Biochemist: The target is curlin from Microbulbifer sp. A4B17: MMKNIAPLSAGTALAIISHGAIADSNTATVYQEGISNTATAVQSDPTATNNTIDQTQIGDNNTSYAEQSANSDGGTIIHIQTGDMNNAESYQDNSVGAYIEINQGDNNQYVFTNQSFIDGSSMSITQDGDGQTAIANQVGTANIGNIFQ

The starting design is an antibody Fv: VH: EVQLQESGPSLVKPSQTLSLTCSVTGDSITDNYQSWIRKFPGNKLEYMGYISFKGDTYYHPSLKSRISITRDTSKNQHYLQLSSVTTEDTATYYCANGDLEYWGEGTLVTVSA VL: DIVLTQSPATLSVTPGDSVSLSCRASQSVRKKFHWYQQKSHESPRLLIKYAFMLESGIPSRFSGSGSGTDFTLSINSVETEDFGMYFCQQNYNYPFTFGGGTKLEIK

The predicted pose of the binder on its target:
Amino acid sequence: MMKNIAPLSAGTALAIISHGAIADSNTATVYQEGISNTATAVQSDPTATNNTIDQTQIGDNNTSYAEQSANSDGGTIIHIQTGDMNNAESYQDNSVGAYIEINQGDNNQYVFTNQSFIDGSSMSITQDGDGQTAIANQVGTANIGNIFQ
Amino acid sequence: EVQLQESGPSLVKPSQTLSLTCSVTGDSITDNYQSWIRKFPGNKLEYMGYISFKGDTYYHPSLKSRISITRDTSKNQHYLQLSSVTTEDTATYYCANGDLEYWGEGTLVTVSA
Amino acid sequence: DIVLTQSPATLSVTPGDSVSLSCRASQSVRKKFHWYQQKSHESPRLLIKYAFMLESGIPSRFSGSGSGTDFTLSINSVETEDFGMYFCQQNYNYPFTFGGGTKLEIK
């Protein structure tokens, strides 16, 4: 089974659906509208189960990377990019019920979000200006983080 | 402020079980993962394993047959047991939280006849 | 296992010099990569997490860069308290692994 290495094409949706000996029930959906957008969703670790990735790109030259890796259970990553040249990276590992939602509404914005060793924590980041950078790292139980730019 | 402190014997004979305690203050061990790491002579670090919020464990594959990590949430302590030790298990043992932000002071354990 | 190779093994410098320490992973760890300092008779101290995030309380002369397989720790204007061992570490795949270390010593 090919994992997390699938080539991406501009304007092409790529969904990676794992078929393993482990019951993993992961879901990834990608919607792309515009030119030269790139979306990558990785849920290929055998211990990643019951996770959701949802990536939406409307505009040009946006990049979206979302990975739910080892011991991620019931995690959610949502990336919504409705502008140009935005870049979103989100990671979840060793976590139960972790939640990330990223909204980038203008241009040339960057967000990096990591959740590790989470039980029921959430992060929501909204960027509505040009050239904004948001960096979020979350550890622990029932934490709520919000960034509005 | 989170503080971790290892305790246990500094000398263990070959074939015996190494037993260490990590006492945690300033945070509840039910709010983070708890890890064990060791440093061998010659500065090689090895991540040994962790115990999660719910008590689930991960162990380094090379140690899996000999290692046990447990906890007592009422004492806010977690424990390392390593059975059937040899002189190759001589190392400084550290406890730490899951993302290795907070480390104990370390305790040298020598395995010698 | 993901092997982390640190170079150089030893770096001899004069206080005030600027230096870069290298760590290379045998396969991509993306940004799940961290730097630690360990001085004699002390526990490791987290300096930088996720390749570029400076830990609270760490001086701004420290910085990190890289993603994937090649990572750099930079120290701008080394101070006498900076001498010691530096280790890289990845938590992308199990087992988590450390590099062999770089010793930063006075010339």

How does it sit?

Structural biologist: Every structure here, and every gain, loss or tie, is computed rather than measured. H: and L: mark the binder's heavy and light chains, each numbered sequentially; target residues have no prefix.

The light chain lies across the target's strands, where L:R30 and L:K31 form salt bridges with E89, and L:K32 with D93. The heavy chain covers the loops, with H:Y33 against N94 and F117.

Biochemist: Is L:Y50->F a good or bad idea for binding?

Structural biologist: A good idea; predicted affinity rises. This CDR-L2 ring loses its hydrogen bond to N114 but still rests against F112, N114 and N137. The hydroxyl may not repay the cost of shedding its water. This variant becomes the working design.

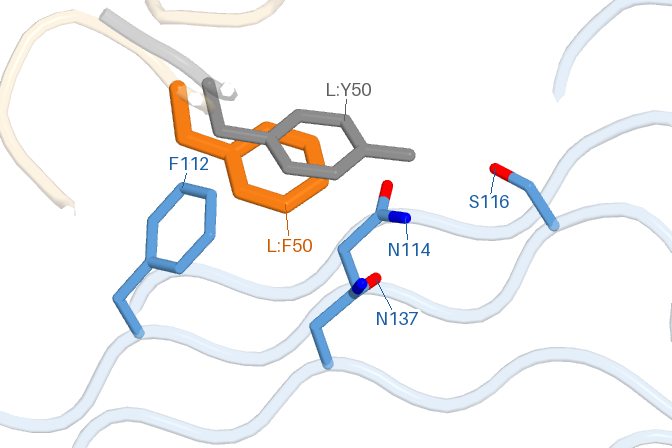
L:Y50->F beside F112, N114, S116 and N137, with the old side chain gray, the new one orange and target residues blue. Dashes in these pictures mark polar contacts in a single prediction; the discussion ignores those that don't recur across predictions.

Biochemist: Does H:F53->T + L:Y92->R leave binding intact?

Structural biologist: Yes, and it improves predicted binding. In CDR-H2, threonine trades packing against I118 and D119 for a hydrogen bond to D119. In CDR-L3, arginine replaces tyrosine's hydrogen bond to E67 with a salt bridge and also bonds to Y65. The H:D31 backbone gains a hydrogen bond to T141. Both swaps plausibly suit their acidic neighbors, and they carry forward together.

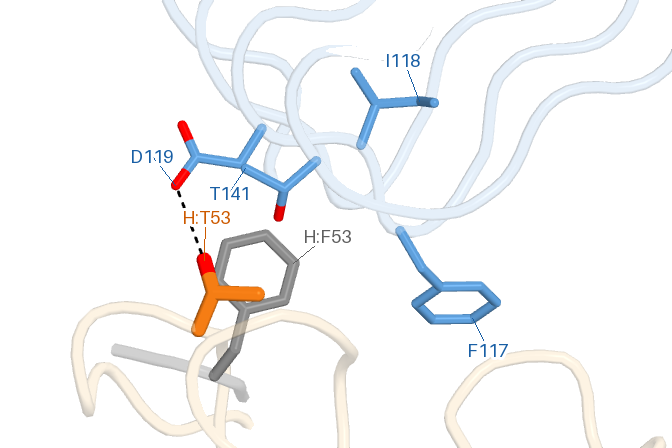
H:F53->T with target residues F117, I118, D119 and T141.

Biochemist: Is L:K32->T deleterious to binding?

Structural biologist: Yes, the prediction is deleterious. This CDR-L1 lysine lies along Y91, pairs with D93 and hydrogen-bonds to N114 and S116. Threonine only grazes Y91 and D93, apparently lacking the necessary reach and charge. Lysine stays.

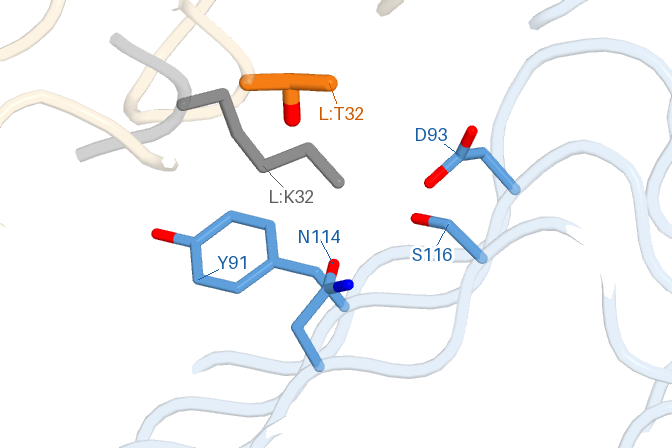
L:K32->T with target residues Y91, D93, N114 and S116.

Biochemist: What would you expect from H:N32->V + L:K31->H?

Structural biologist: Expect weaker binding, likely. Histidine keeps the F112 contact but reduces the E89 salt bridge to a hydrogen bond, as befits a mostly uncharged side chain. The CDR-H1 position skims V139 and G140 either way. H:K54 also loses its salt bridge to D119, so the cost may be shared. Neither swap is kept.

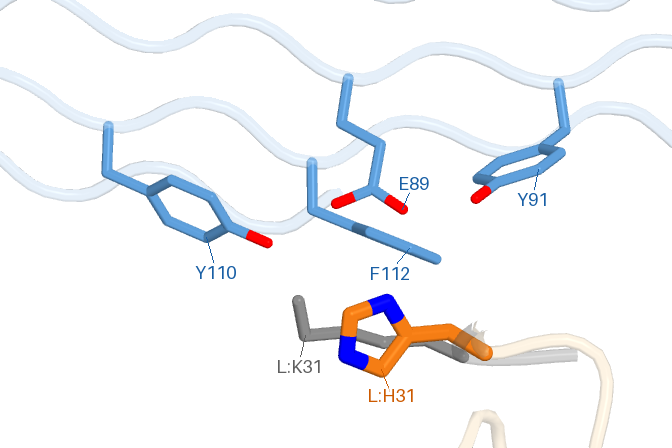
L:K31->H with target residues E89, Y91, Y110 and F112.

Biochemist: Should I prioritize H:K54->V + H:G98->V?

Structural biologist: No, deprioritize it; modelled binding falls. H:V54 gives up lysine's salt bridge to D119. In CDR-H3, H:V98 packs against F117, which glycine hardly reaches, but H:Y33 loses its hold on N94. The added packing seems too little compensation, and the working design stands.

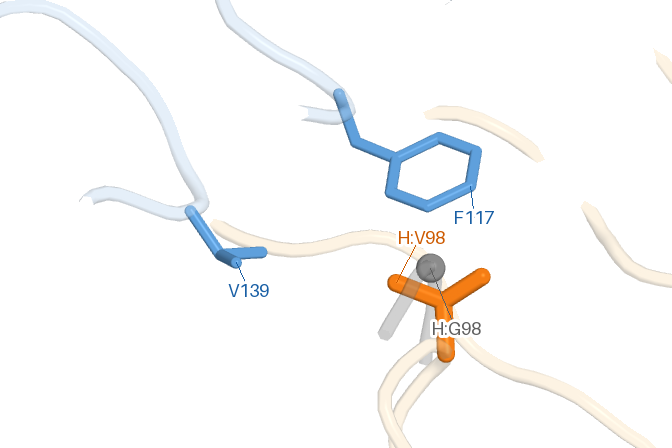
H:G98->V with target residues F117 and V139.

Biochemist: And H:Y33->F, good idea or bad?

Structural biologist: Neither, really. Predicted binding holds steady. This CDR-H1 ring still sits against N94 and F117, while the hydrogen bond to the N94 backbone disappears. That suggests the hydroxyl adds little. The working design keeps tyrosine.

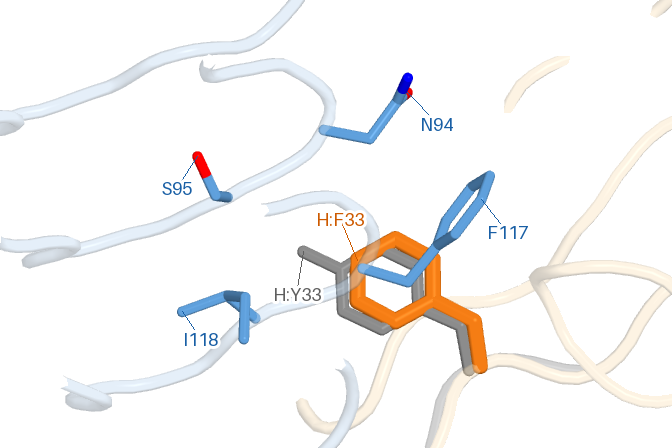
H:Y33->F with target residues N94, S95, F117 and I118.

Biochemist: Does H:Y33->R + L:N91->L leave binding intact?

Structural biologist: No, it severely impairs predicted binding. Beforehand, H:Y33 engages N94 and F117, while L:N91 in CDR-L3 just brushes D93. The variant cannot be placed reliably on the target, so there are no new contacts to explain the drop. It is set aside.

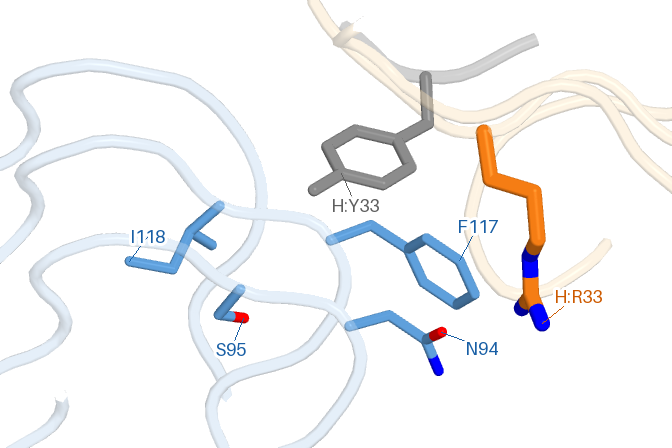
H:Y33->R with target residues N94, S95, F117 and I118.

Biochemist: Is H:Y33->R + L:K49->R deleterious?

Structural biologist: Yes, strongly so in the prediction. H:R33 keeps contact with F117 but loses N94, and H:Y50 loses its N71 hydrogen bond and N94 packing. The light-chain framework position scarcely meets N137 with either side chain. Losing the ring is the likelier cause, though that swap isn't isolated. Both are dropped.

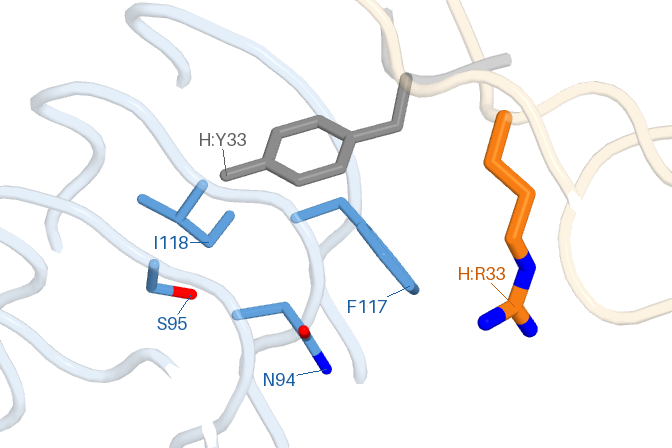
H:Y33->R alongside the target's N94, S95, F117 and I118.

Biochemist: What would you expect with H:Y33->L + H:Y58->S?

Structural biologist: Expect much weaker binding. Leucine touches N94 and F117 without the backbone hydrogen bond, and serine loses a marginal CDR-H2 contact with N71. The bonds from H:D31 to T141 and H:T53 to D119 also vanish. Phenylalanine manages without a hydroxyl, so a flat ring may be what matters, although serine could contribute. Neither carries forward.

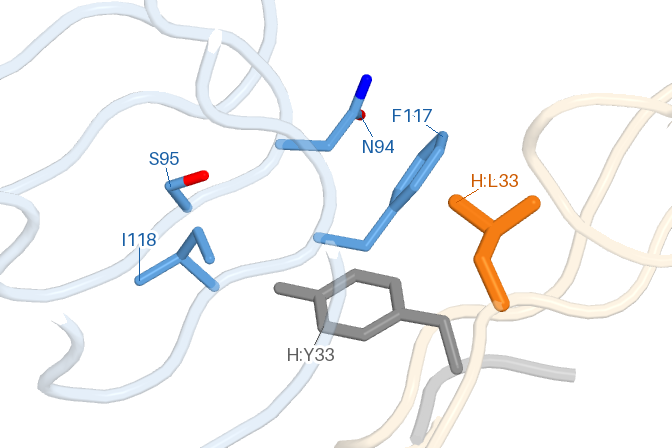
H:Y33->L with target residues N94, S95, F117 and I118.

Biochemist: Should H:K54->R + L:R30->Y be a priority?

Structural biologist: No; predicted binding falls. L:Y30 still lies against Y65 and Y91 but lacks arginine's salt bridge to E89 and hydrogen bond to Y91. H:R54 preserves the D119 salt bridge and adds contact with V96, so suspicion falls on the lost CDR-L1 charge. The working design is unchanged.

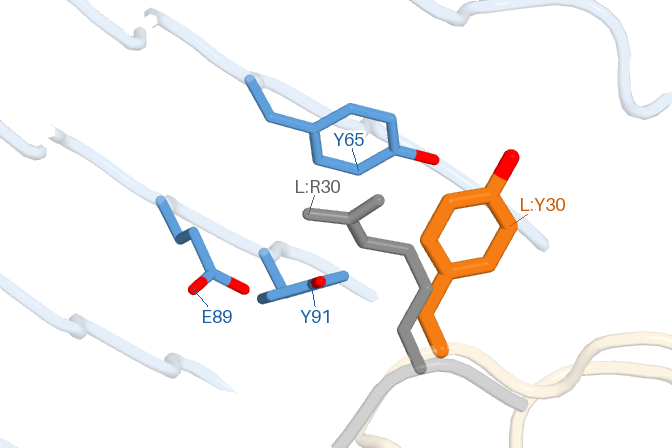
L:R30->Y with target residues Y65, E89 and Y91.

Biochemist: How about H:K54->R + L:N91->Q, good idea or bad?

Structural biologist: Good idea; computed affinity rises. Arginine retains the salt bridge while packing against V96 and D119. Glutamine, one methylene longer than asparagine, turns a glancing approach to D93 into hydrogen bonds with D93 and S116. Either or both could drive the gain, and both join the working design.

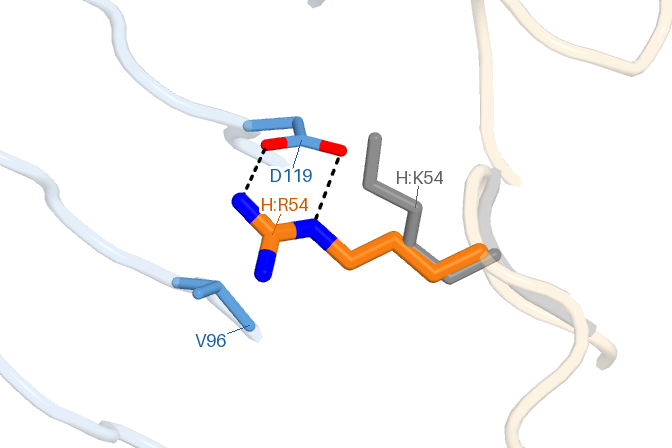
H:K54->R with target residues V96 and D119.

Biochemist: Does binding stay intact with H:D31->Q + H:G98->I?

Structural biologist: No, modelled binding is badly impaired. H:Q31 loses the CDR-H1 backbone bond to T141. Isoleucine reaches F117, but H:Y33 releases N94 and H:Y50 loses its bond to N71. Valine in place of H:G98 comes with the same N94 loss, so bulk there may displace neighboring loops. Both swaps are discarded.

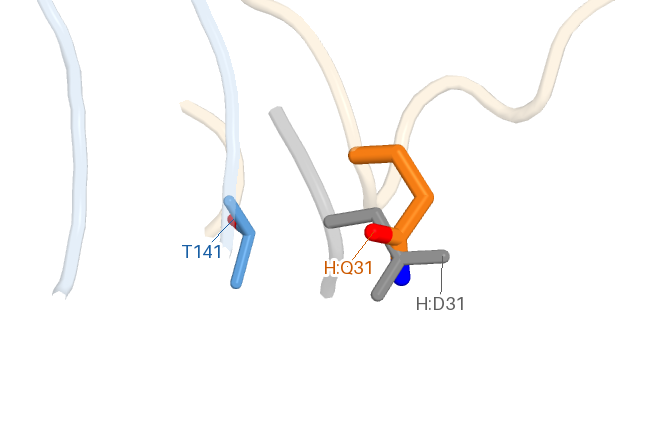
H:D31->Q with target residue T141.

Biochemist: Is H:D31->S + H:Y33->L deleterious?

Structural biologist: Yes, the predicted loss is large. Serine lacks the backbone bond to T141, leucine holds F117 but not N94, and H:T53 separates from D119. The heavy chain's grip on the loops appears to loosen broadly, with neither swap singled out. The working design stays as it is.

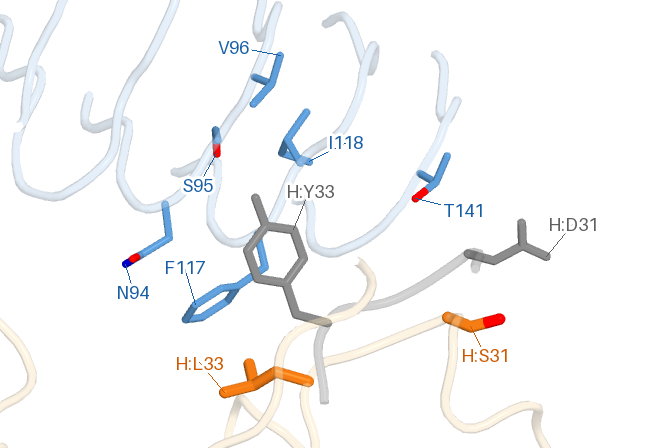
H:D31->S + H:Y33->L with target residues N94, S95, V96, F117, I118 and T141.

Biochemist: What would you expect from L:Y94->L?

Structural biologist: Expect stronger binding, probably. This CDR-L3 tyrosine contacts A70 and hydrogen-bonds to N71 and N94, whereas leucine keeps only A70. However, L:F96 now settles against F117. Perhaps the smaller side chain allows hydrophobic packing that outweighs the lost bonds. The swap is kept.

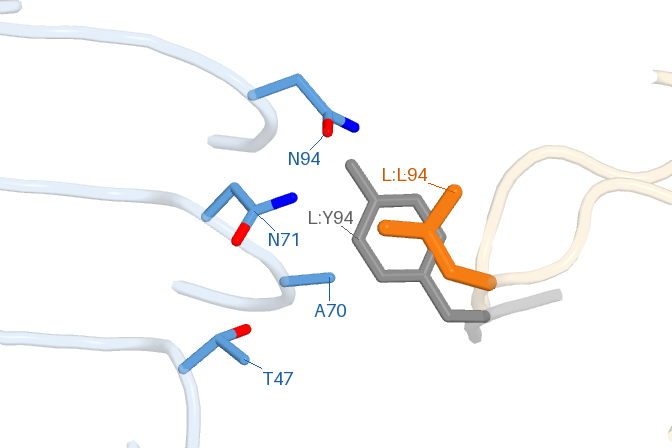
L:Y94->L with target residues T47, A70, N71 and N94.

Biochemist: Should I prioritize H:D99->Y?

Structural biologist: No, deprioritize it; predicted binding falls. Both side chains meet F117 and V139 from CDR-H3, so the contacts don't explain the difference. Aspartate stays.

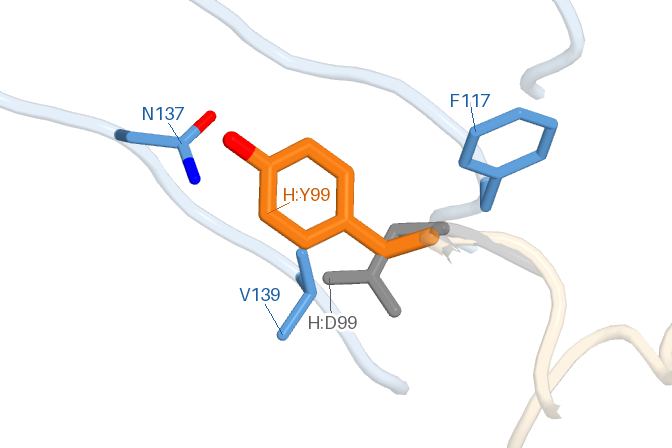
H:D99->Y with target residues F117, N137 and V139.

Biochemist: Which design comes out best overall?

Structural biologist: The one carrying H:F53->T + H:K54->R + L:Y50->F + L:N91->Q + L:Y92->R + L:Y94->L. It has a confidently modelled interface and is predicted to bind far better than the starting design.

Its sequences are: VH: EVQLQESGPSLVKPSQTLSLTCSVTGDSITDNYQSWIRKFPGNKLEYMGYISTRGDTYYHPSLKSRISITRDTSKNQHYLQLSSVTTEDTATYYCANGDLEYWGEGTLVTVSA VL: DIVLTQSPATLSVTPGDSVSLSCRASQSVRKKFHWYQQKSHESPRLLIKFAFMLESGIPSRFSGSGSGTDFTLSINSVETEDFGMYFCQQQRNLPFTFGGGTKLEIK

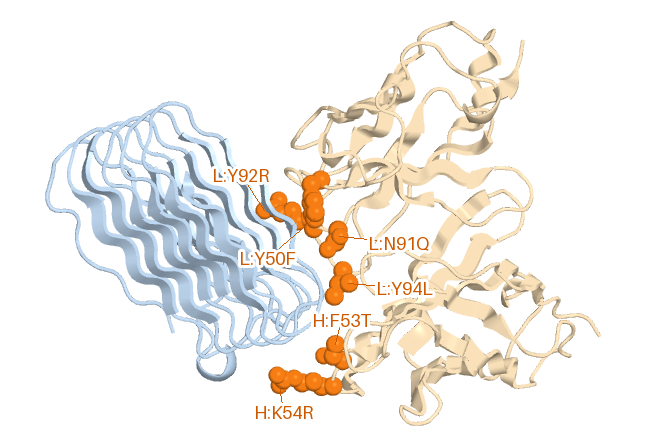
The whole final complex, with the target pale blue, the binder pale orange and side chains that differ from the start as orange spheres.

Biochemist: So what does this target want from a binder?

Structural biologist: The predictions favor long, positive side chains facing its acidic residues: L:R30 and L:K31 at E89, L:K32 at D93, L:R92 at E67 and H:R54 at D119. Hydrogen-bonding partners accompany them, H:T53 at D119 and L:Q91 at D93 and S116, though much of this evidence comes from paired swaps.

They also favor an aromatic ring at H:33 against N94 and F117, phenylalanine at L:50 against F112, and leucine at L:94, with L:F96 reaching F117. They argue against removing the CDR-L1 positive charges, replacing H:D99 with tyrosine, and combinations that lose the H:33 ring, enlarge H:G98 or disturb the H:D31 backbone bond to T141. Here, preserving charge pairs and fit appears to matter more than keeping every tyrosine hydrogen bond.